Q: A tryptophan sits on a strand of the target site, near a proline-rich loop. The protein is a YgjP-like metallopeptidase domain-containing protein from Oscillospiraceae, possibly just one domain of it.

The target sequence is: MERSLETESGILRYRCERKRVKNINVRIDREGQVLVSYPAGCPLSAVEAFLRQKSRWIARAQERMARRAVQAQQPRHVQTGERVELLGKPYTLRICQALPPVASEPDGPGLAWEGILFLKVEDPEREESRKAAFARFVDCCSARVFADANDQVAPLFAPLGVPRAEVRGRRMTARWGTCHTQKGQITLNKFLLHLPRQCLCGVLVHEYAHFLYPDHGERFWALVRHLDPQNPQTEALLRGYSPHF

The starting 75-residue minibinder is: MITLRVRKDDWRAFLAALKALGKGAENILDVREDGDHLVVTLDDPNDDGAEYVVEEETYDDDGRAVVKLRRRRRR

Folding the sequences together gives this model.
């Protein structure tokens, strides 16, 4: 049912089903999952040859689905009134010249308070200035949020002999995270800031598990599901937001 | 919209007064600095376009801020 195929565009994961159809049909669902239906008389080798032929199209379609989902969580022009989701919670963007002083600490030029994201911008009339301020907010906020998530997750792996990893954020187009086992580093996609916290923590557990099991074998998944019992629900959520495999 | 000048030292009391009126972050449309003051633009559904200034601030027996506003008019 679920299969993996090496293509020129990378590893293609797909779900296939033999159906009463005349042709091989490929679709990308709203979660970015590749769904293939094929005729009863069609060998699987022919299906995979077709998928290799279409691999670039499939990769672009998945990227469009993921980009659309992530863009819906971020402001397009960084203007007052635009919606922003932070850790899955909705905020309304408010461009301002100074942040209102409140008990909570700001993240760079941004302050999330009572459903409003106040963003301090030096030149509010210039889109470039607003986008630069938002990017600085994302950098500062993701750094704090990822460190907090690491504080939560790292202790789960300490008894297994895995030291606390250095966690960094980057903008990534195809992955939510990577693990650099030799350096003791984990890189997380900054777009995780906009997804429910469950997704962030789930990706972090996944990447930490690679310090023990480099491949996605049975032992890897057994560990992940033991340490993160909500893993199936988290993977379902991530598929709804996935930028690409 | 209502524009207020609030001393930075009075900001905590100002936020308490907003809360007492059932208002919060969603009602703060802009903030800018002007010396030792913050200039705050508020969303007011009864906005008549007039400028208001804080005339008096007192506290009731429960510690809630009671703020009196004076409409700034030419007369």
């Amino acid at each position: 049912m679920e299969r993996s195929l090496e293509t020129e565009s990378g590893i293609l994961r797909y779900r296939c089903e033999r159906k009463r159809v005349k042709n091989i049909n490929v679709r990308i669902d709203r979660e970015g999952q590749v769904l293939v239906s094929y005729p009863a008389g069609c060998p699987l080798s022919a299906v995979e040859a077709f998928l290799r032929q279409k691999s670039r199209w499939i990769a672009r379609a998945q990227e469009r689905m993921a980009r659309r989902a992530v863009q819906a969580q971020q402001p397009r022009h960084v203007q007052t009134g635009e919606r922003v989701e932070l850790l899955g919670k909705p905020y309304t963007l408010r461009i301002c010249q100074a942040l209102p002083p409140v008990a909570s600490e700001p993240d760079g030029p941004g302050l999330a308070w009572e459903g409003i994201l106040f963003l301090k911008v030096e030149d509010p009339e210039r889109e470039e200035s607003r986008k630069a301020a938002f990017a600085r907010f994302v950098d500062c906020c993701s750094a704090r949020v990822f460190a907090d998530a690491n504080d939560q997750v790292a202790p789960l792996f300490a008894p297994l002999g895995v030291p606390r990893a250095e966690v960094r954020g980057r903008r990534m187009t195809a992955r939510w995270g990577t693990c650099h086992t030799q350096k003791g580093q984990i890189t997380l996609n900054k777009f995780l800031l906009h997804l429910p916290r469950q997704c962030l923590c789930g990706v972090l557990v996944h990447e930490y598990a690679h310090f023990l099991y480099p491949d996605h074998g049975e032992r890897f998944w057994a560990l992940v599901r033991h340490l993160d019992p909500q893993n199936p629900q988290t993977e379902a959520l991530l598929r709804g937001y996935s930028p690409h495999f | 919209m209502i524009t207020l000048r609030v001393r930075k030292d009075d900001w905590r009391a100002f936020l308490a007064a907003l809360k007492a009126l059932g208002k919060g972050a969603e009602n703060i449309l802009d903030v800018r600095e002007d010396g030792d003051h913050l200039v705050v633009t508020l969303d007011d559904p009864n906005d008549d376009g007039a400028e208001y200034v804080v005339e008096e601030e007192t506290y009731d027996d429960d510690g809630r801020a009671v703020v009196k506003l004076r409409r700034r008019r030419r007369r």

How does the binder meet that tryptophan?

A: The target's Trp113, along with Ile116 and Phe118, lies against a binder loop, while a binder strand pairs with Gln97 and Ala98. Every structure and binding outcome here is a model's prediction, with no assay behind it. Residues numbered above 75 are the target's, and the rest are the binder's. The baseline is the best design so far.

Q: Binder Ala25 rests against Trp113, Glu114, Ile116 and Phe118, and its backbone hydrogen-bonds to Glu114. Is the Ala25Val variant predicted to bind more tightly?

A: No, far more weakly, and no reliable complex emerges. Valine's two extra methyl groups probably overcrowd the space.

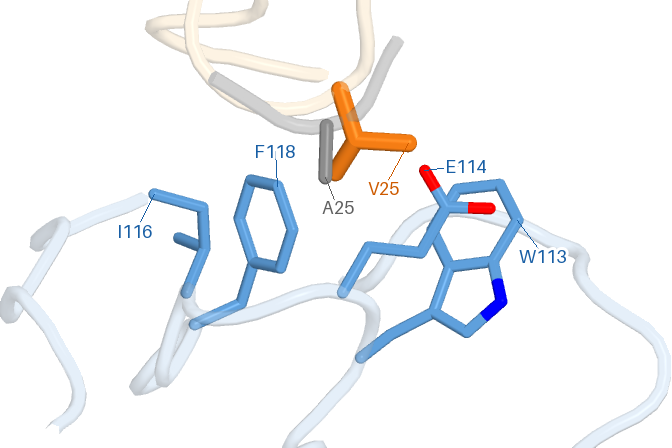
Ala25Val beside Trp113, Glu114, Ile116 and Phe118, with the old side chain gray, the new one orange and target residues blue. The close-ups each come from a single predicted structure, whose polar contacts are dashed; only those that persist from model to model count as bonds in the text.

Q: Asp30 hydrogen-bonds to Gln97, including its backbone. Which is predicted to bind more tightly, Asp30Asn or the baseline?

A: Asp30Asn, which becomes the baseline. Asparagine keeps those bonds and adds contact with Cys96. A neutral group may be easier to bury here than a carboxylate.

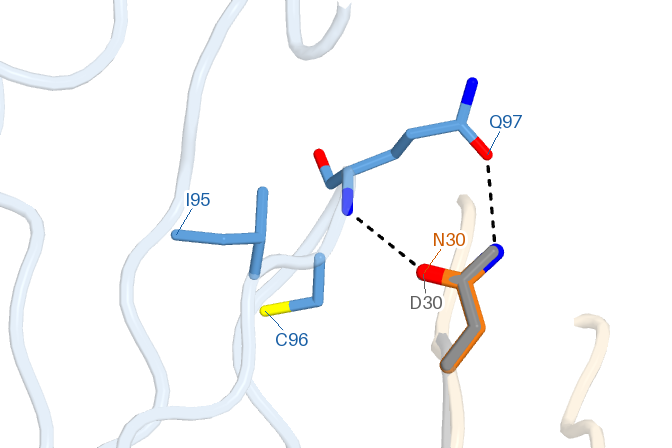
Asp30Asn with Ile95, Cys96 and Gln97.

Q: Gly24 grazes Glu114, and Asn46 has no lasting target contact. Does Gly24Ser/Asn46Asp leave the target more firmly bound in the model?

A: No, less firmly. Ser24 still only grazes Glu114 and Asp46 gains no partner, while Asn30 loses Cys96. This pair alone cannot show which mutation is responsible.

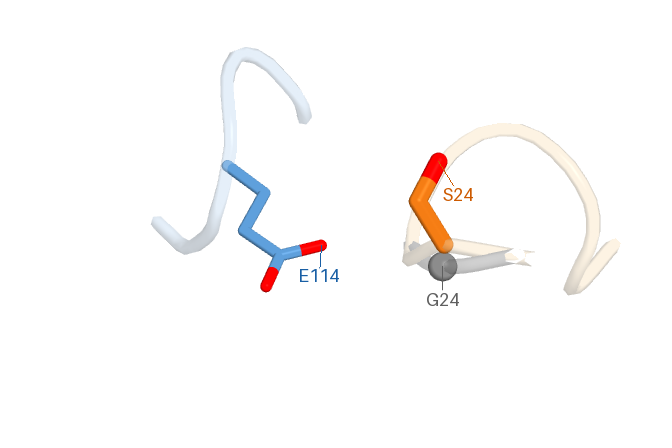
Gly24Ser, from the double variant, near Glu114.

Q: True or false: Gly24Ser alone, at that glancing contact with Glu114, boosts predicted affinity.

A: False; it falls sharply. Serine's contact is just as faint, and Asn30 again loses Cys96, which hardly explains so large a drop. The loop may need a backbone shape that glycine adopts more easily.

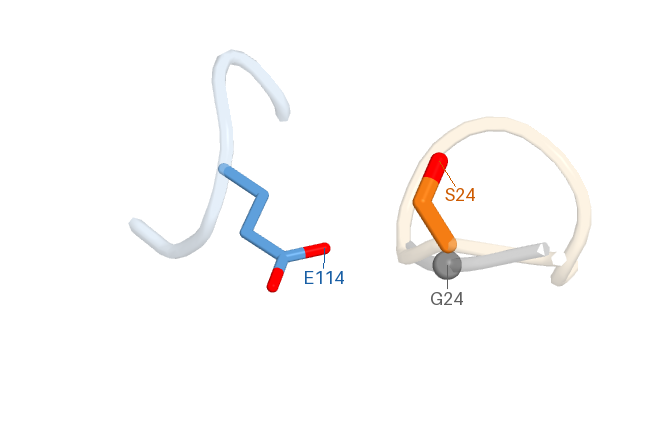
Gly24Ser alone near Glu114.

Q: Leu15, in the binder's helix, brushes Pro101, Val102 and Trp113, while Glu26 leans on Ile116. Is predicted binding lower or higher after Leu15Arg/Glu26Ile?

A: Much lower, with no dependable binding arrangement. Branched isoleucine may strain the loop, or arginine may suit its nonpolar surroundings poorly; the effects are not separated.

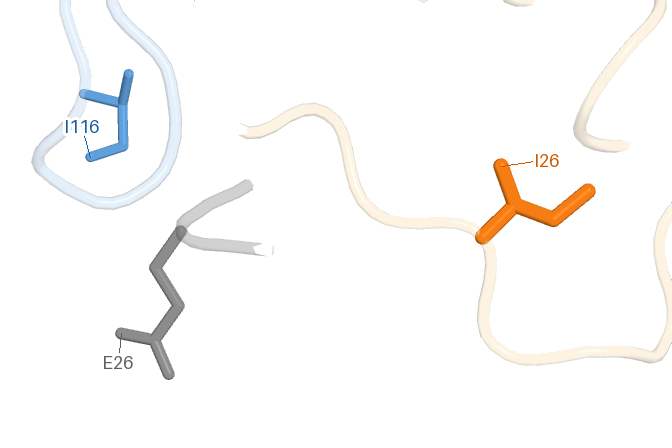
Glu26Ile near Ile116, with the variant laid onto the earlier design's pose.

Q: Glu26 contacts Ile116, and Arg32 lies against Gln97. Is Glu26Asn/Arg32Thr likely to harm binding?

A: Yes, it is predicted to. Asn26 only skims Arg94 and Ile116. Thr32 still meets Gln97, but Asn30 loses its Gln97 hydrogen bonds and its Cys96 contact, suggesting that one or both mutations unsettle the strand.

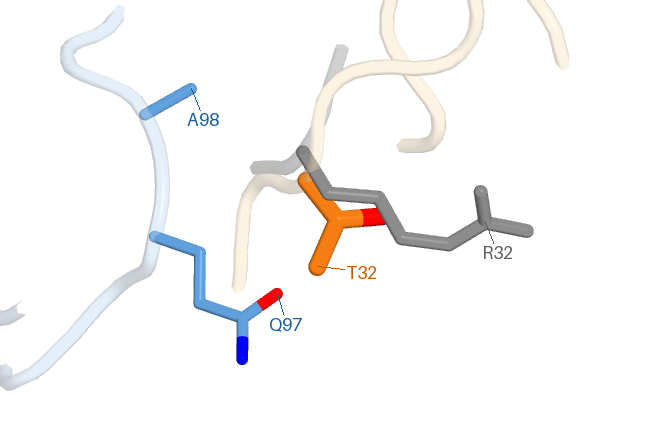
Arg32Thr with Gln97 and Ala98.

Q: Back at Ala25, among Trp113, Glu114, Ile116 and Phe118, is Ala25Lys expected to bind more tightly?

A: No, far more weakly, and the model cannot place the binder with confidence. Lysine could in principle pair with Glu114, but its long, charged side chain probably does not fit this nonpolar niche.

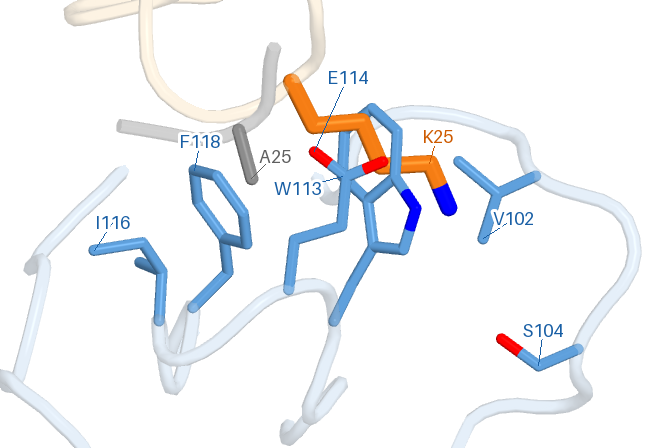
Ala25Lys laid onto the earlier design's pose, near Trp113, Glu114, Ile116 and Phe118.

Q: Trp11 covers Pro100 and Pro101 and hydrogen-bonds to the Pro101 backbone; Glu26 touches Ile116. Which has the tighter predicted binding, Trp11Ser/Glu26Ala or the baseline?

A: The variant, by a wide margin, so both mutations are carried forward. Ser11 meets Val102, Ala26 grazes Arg94 and Ile116, and the binder's Phe14 gains Pro100, Pro101 and Val102. Ile28 loses Trp113, and Asn30 loses Cys96. Removing the bulky tryptophan plausibly lets Phe14 settle onto the prolines, though Ala26 may also contribute.

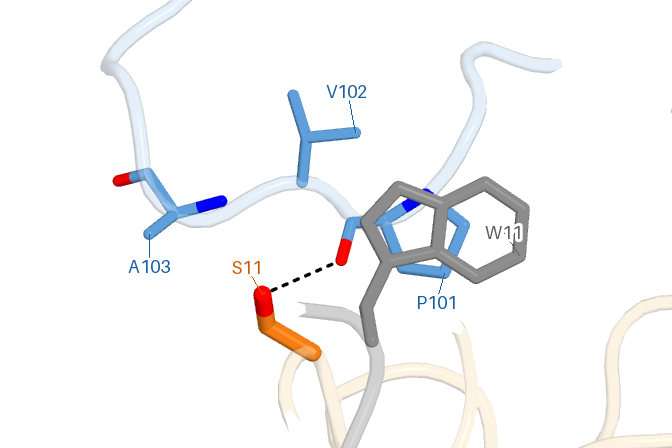
Trp11Ser near Pro101, Val102 and Ala103, with the old binder laid onto the new pose.

Q: Phe14 now contacts Pro100, Pro101, Val102 and Trp113. Val31 pairs backbones with Gln97 and Ala98 and touches Ala98, Leu99 and Pro100. Does Phe14Val/Val31Met give a firmer predicted hold?

A: No, a looser one. Val14 reaches only Pro101, and Met31 keeps the pairing but loses Leu99. Ser11 shifts from Val102 to Pro101, Leu15 picks up Val102, and Asn30 loses its bond to the Gln97 backbone. Losing the aromatic ring is a plausible cause, but methionine may share the blame.

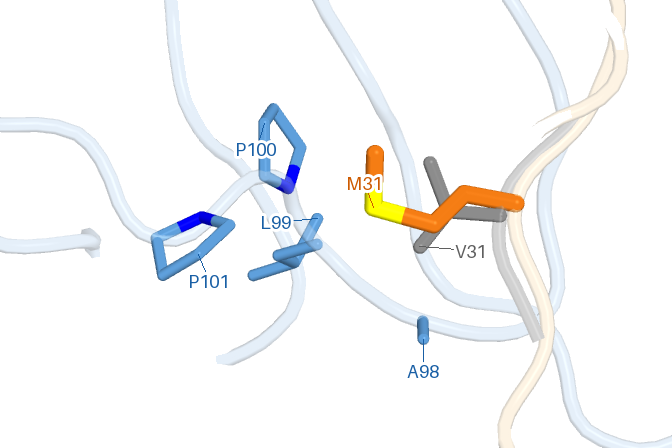
Val31Met with Ala98, Leu99, Pro100 and Pro101.

Q: Leu29 makes only faint contact with Arg94 and Ile95. True or false: Leu29Phe raises predicted affinity.

A: False; it stays about level, and leucine remains. The ring merely brushes those residues and Cys96, apparently finding no pocket to fill.

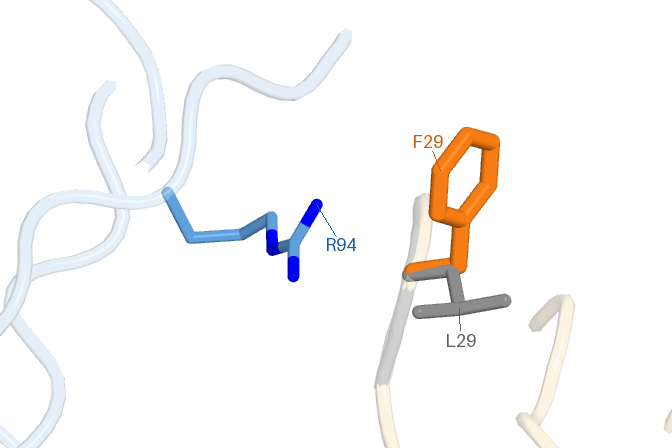
Leu29Phe near Arg94.

Q: Leu15 now sits against Trp113. Is computed binding lower or higher after Leu15Lys?

A: Neither; it is essentially the same, and the baseline stands. Lysine touches Val102 instead, perhaps using its hydrocarbon stem while its charge stays in water.

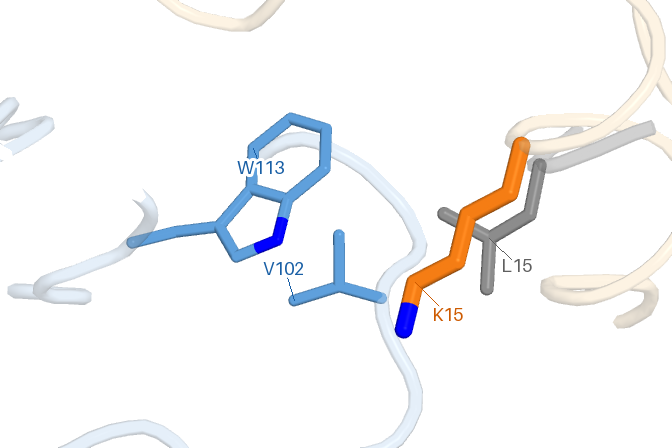
Leu15Lys with Val102 and Trp113.

Q: Ala26 lightly touches Arg94 and Ile116. Is Ala26Val likely to harm binding?

A: Yes, severely in the prediction, which yields no trustworthy complex. Valine, like the earlier isoleucine, branches right beside the backbone. Since the longer glutamate allowed docking, branching seems a likelier problem than size.

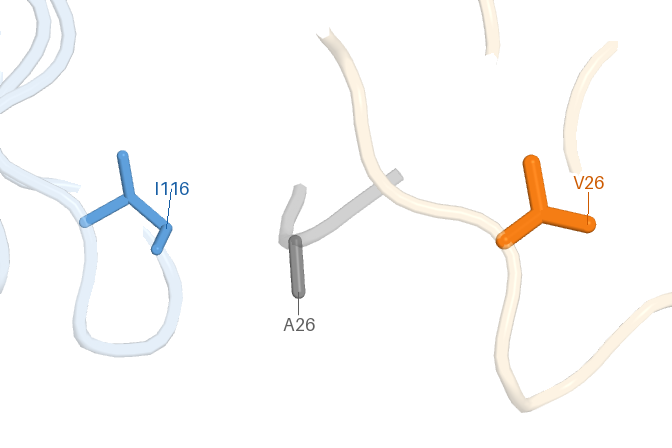
Ala26Val near Ile116, with the variant laid onto the earlier design's pose.

Q: Asn30 hydrogen-bonds to Gln97, and Val31 pairs with the target's backbone while touching Ala98, Leu99 and Pro100. Is Asn30Gly/Val31Ile predicted to bind more tightly?

A: No, binding is essentially unchanged, so neither mutation is kept. Gly30 gives up the hydrogen bonds and just grazes Cys96. Ile31 preserves the pairing and contacts Cys96, Ala98 and Pro100. Either Asn30's bonds are dispensable or isoleucine makes up for them.

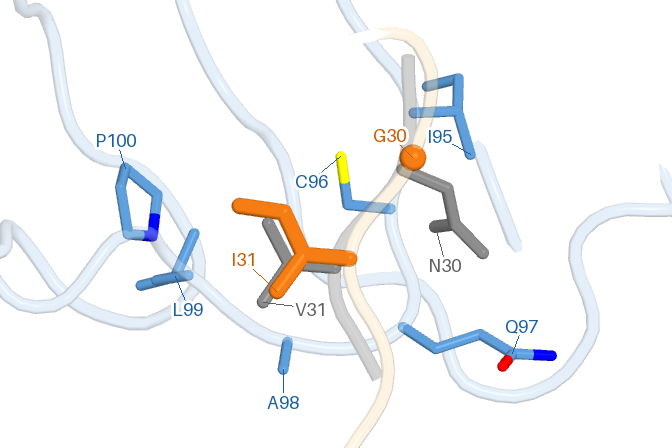
Asn30Gly/Val31Ile along the target stretch from Ile95 to Pro100.

Q: Leu15 and Leu18 both touch Trp113. Which does the model favor, Leu15Ala/Leu18Ile or the baseline?

A: Neither; they look equivalent, and the leucines stay. Both new residues lack lasting target contact, so these helix contacts with Trp113 seem to contribute little.

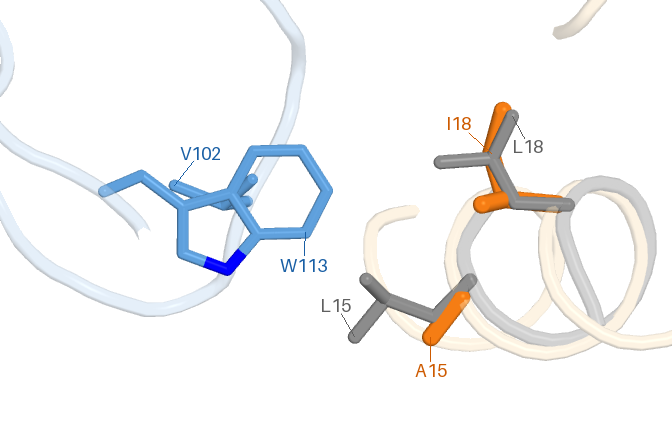
Leu15Ala/Leu18Ile near Val102 and Trp113.

Q: Leu15 meets Trp113, while Ala25 nestles against Trp113, Ile116 and Phe118 and bonds through its backbone to Glu114. Is the target predicted to be held more firmly with Leu15Tyr/Ala25Asn?

A: No, far less firmly, with no convincing docked structure. Asparagine is the likelier cause, given the other substitutions at 25 and the tolerance at 15, but tyrosine is not tested alone.

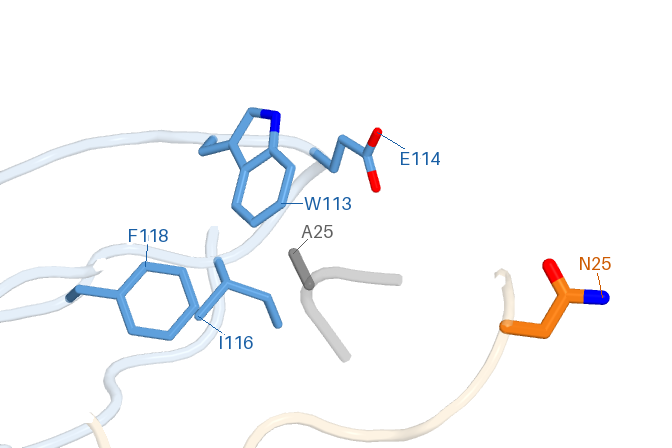
Ala25Asn laid onto the earlier design's pose, near Trp113, Glu114, Ile116 and Phe118.

Q: Ser11 touches Val102. True or false: Ser11Asn increases predicted affinity.

A: False; it holds roughly steady, and serine stays. Asparagine contacts both Val102 and Ala103, and is presumably still compact enough to leave Phe14 room.

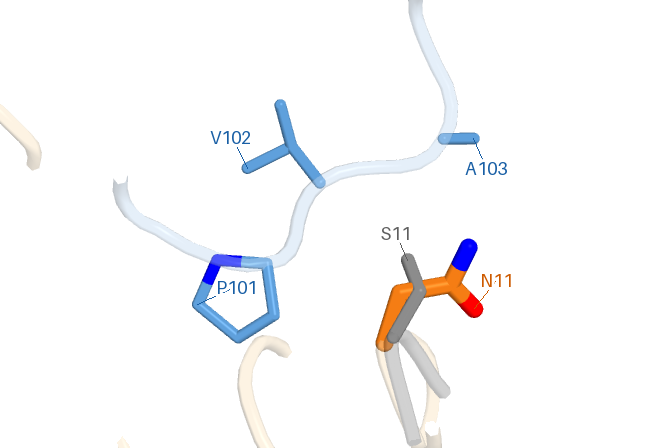
Ser11Asn with Pro101, Val102 and Ala103.

Q: Ser11 contacts Val102, whereas Val54 has no steady partner on the target. Is predicted binding lower or higher after Ser11Trp/Val54Ile?

A: Much lower. Trp11 regains Pro100, Pro101 and its hydrogen bond, and Ile28 regains Trp113, but Phe14 loses Pro100, Pro101 and Val102. Ile54 makes no lasting target contact, though an indirect effect remains possible. This mirrors the earlier switch and suggests that the two aromatic residues compete for the prolines, with Phe14 the better fit.

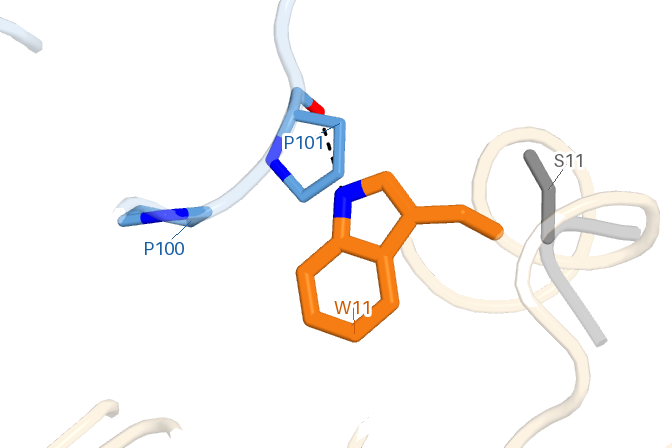
Ser11Trp near Pro100 and Pro101, with the old binder laid onto the new pose.

Q: Ala25 sits against Trp113, Ile116 and Phe118 with its backbone bond to Glu114, and Leu29 skims Arg94 and Ile95. Is Ala25Gly/Leu29Tyr likely to harm binding?

A: Yes, predicted binding drops steeply, and the binder's placement becomes uncertain. Glycine removes the methyl group from the niche and may loosen the loop. Phenylalanine was tolerated at 29, which points toward position 25 without clearing tyrosine.

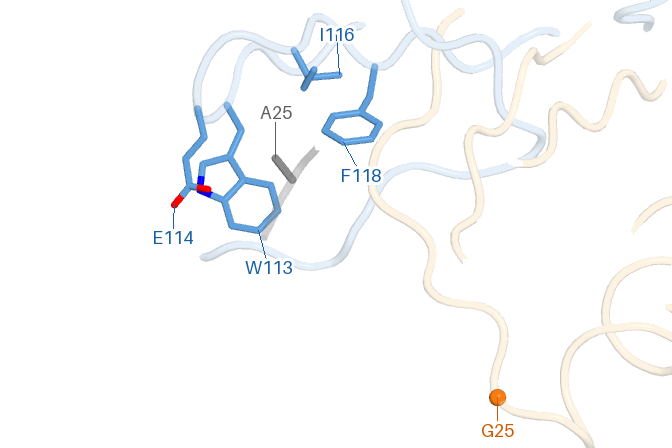
Ala25Gly laid onto the earlier design's pose, near Trp113, Glu114, Ile116 and Phe118.

Q: Which design comes out best overall?

A: The one carrying Trp11Ser/Glu26Ala/Asp30Asn. Its interface is modelled with confidence, and its predicted binding is far better than the starting design's.

Its sequence is: MITLRVRKDDSRAFLAALKALGKGAANILNVREDGDHLVVTLDDPNDDGAEYVVEEETYDDDGRAVVKLRRRRRR

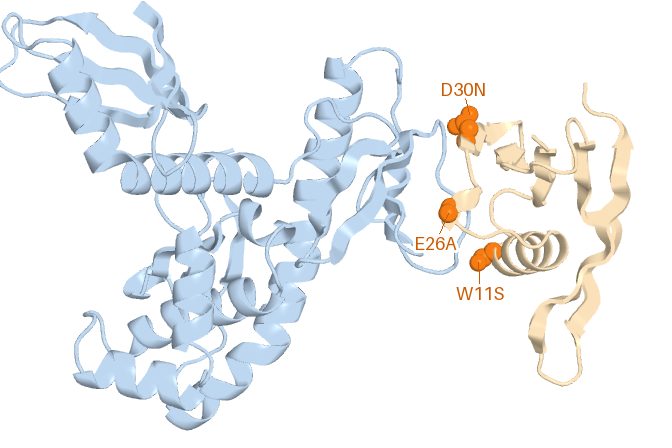
The whole final complex, with the target pale blue, the binder pale orange and side chains that differ from the start as orange spheres.

Q: What does this target want from a binder?

A: The predictions favor alanine at binder position 25, fitted against the target's Trp113, Ile116 and Phe118, with a backbone bond to Glu114. They favor glycine just before it and an unbranched residue such as alanine just after it.

Along the strand, the favored design bonds Ile28's backbone to Arg94 and pairs Val31 with Gln97 and Ala98. Isoleucine at 31 also appears acceptable, and neutral asparagine is preferred to aspartate at 30.

On the proline-rich loop, the predictions favor aromatic Phe14 across Pro100, Pro101 and Val102, with a compact serine or asparagine at 11 leaving it room. Positions 15, 18 and 29 tolerate some changes without gain. They argue against replacing Ala25, putting serine at 24 or branching at 26, and against a tryptophan at 11 that appears to displace Phe14.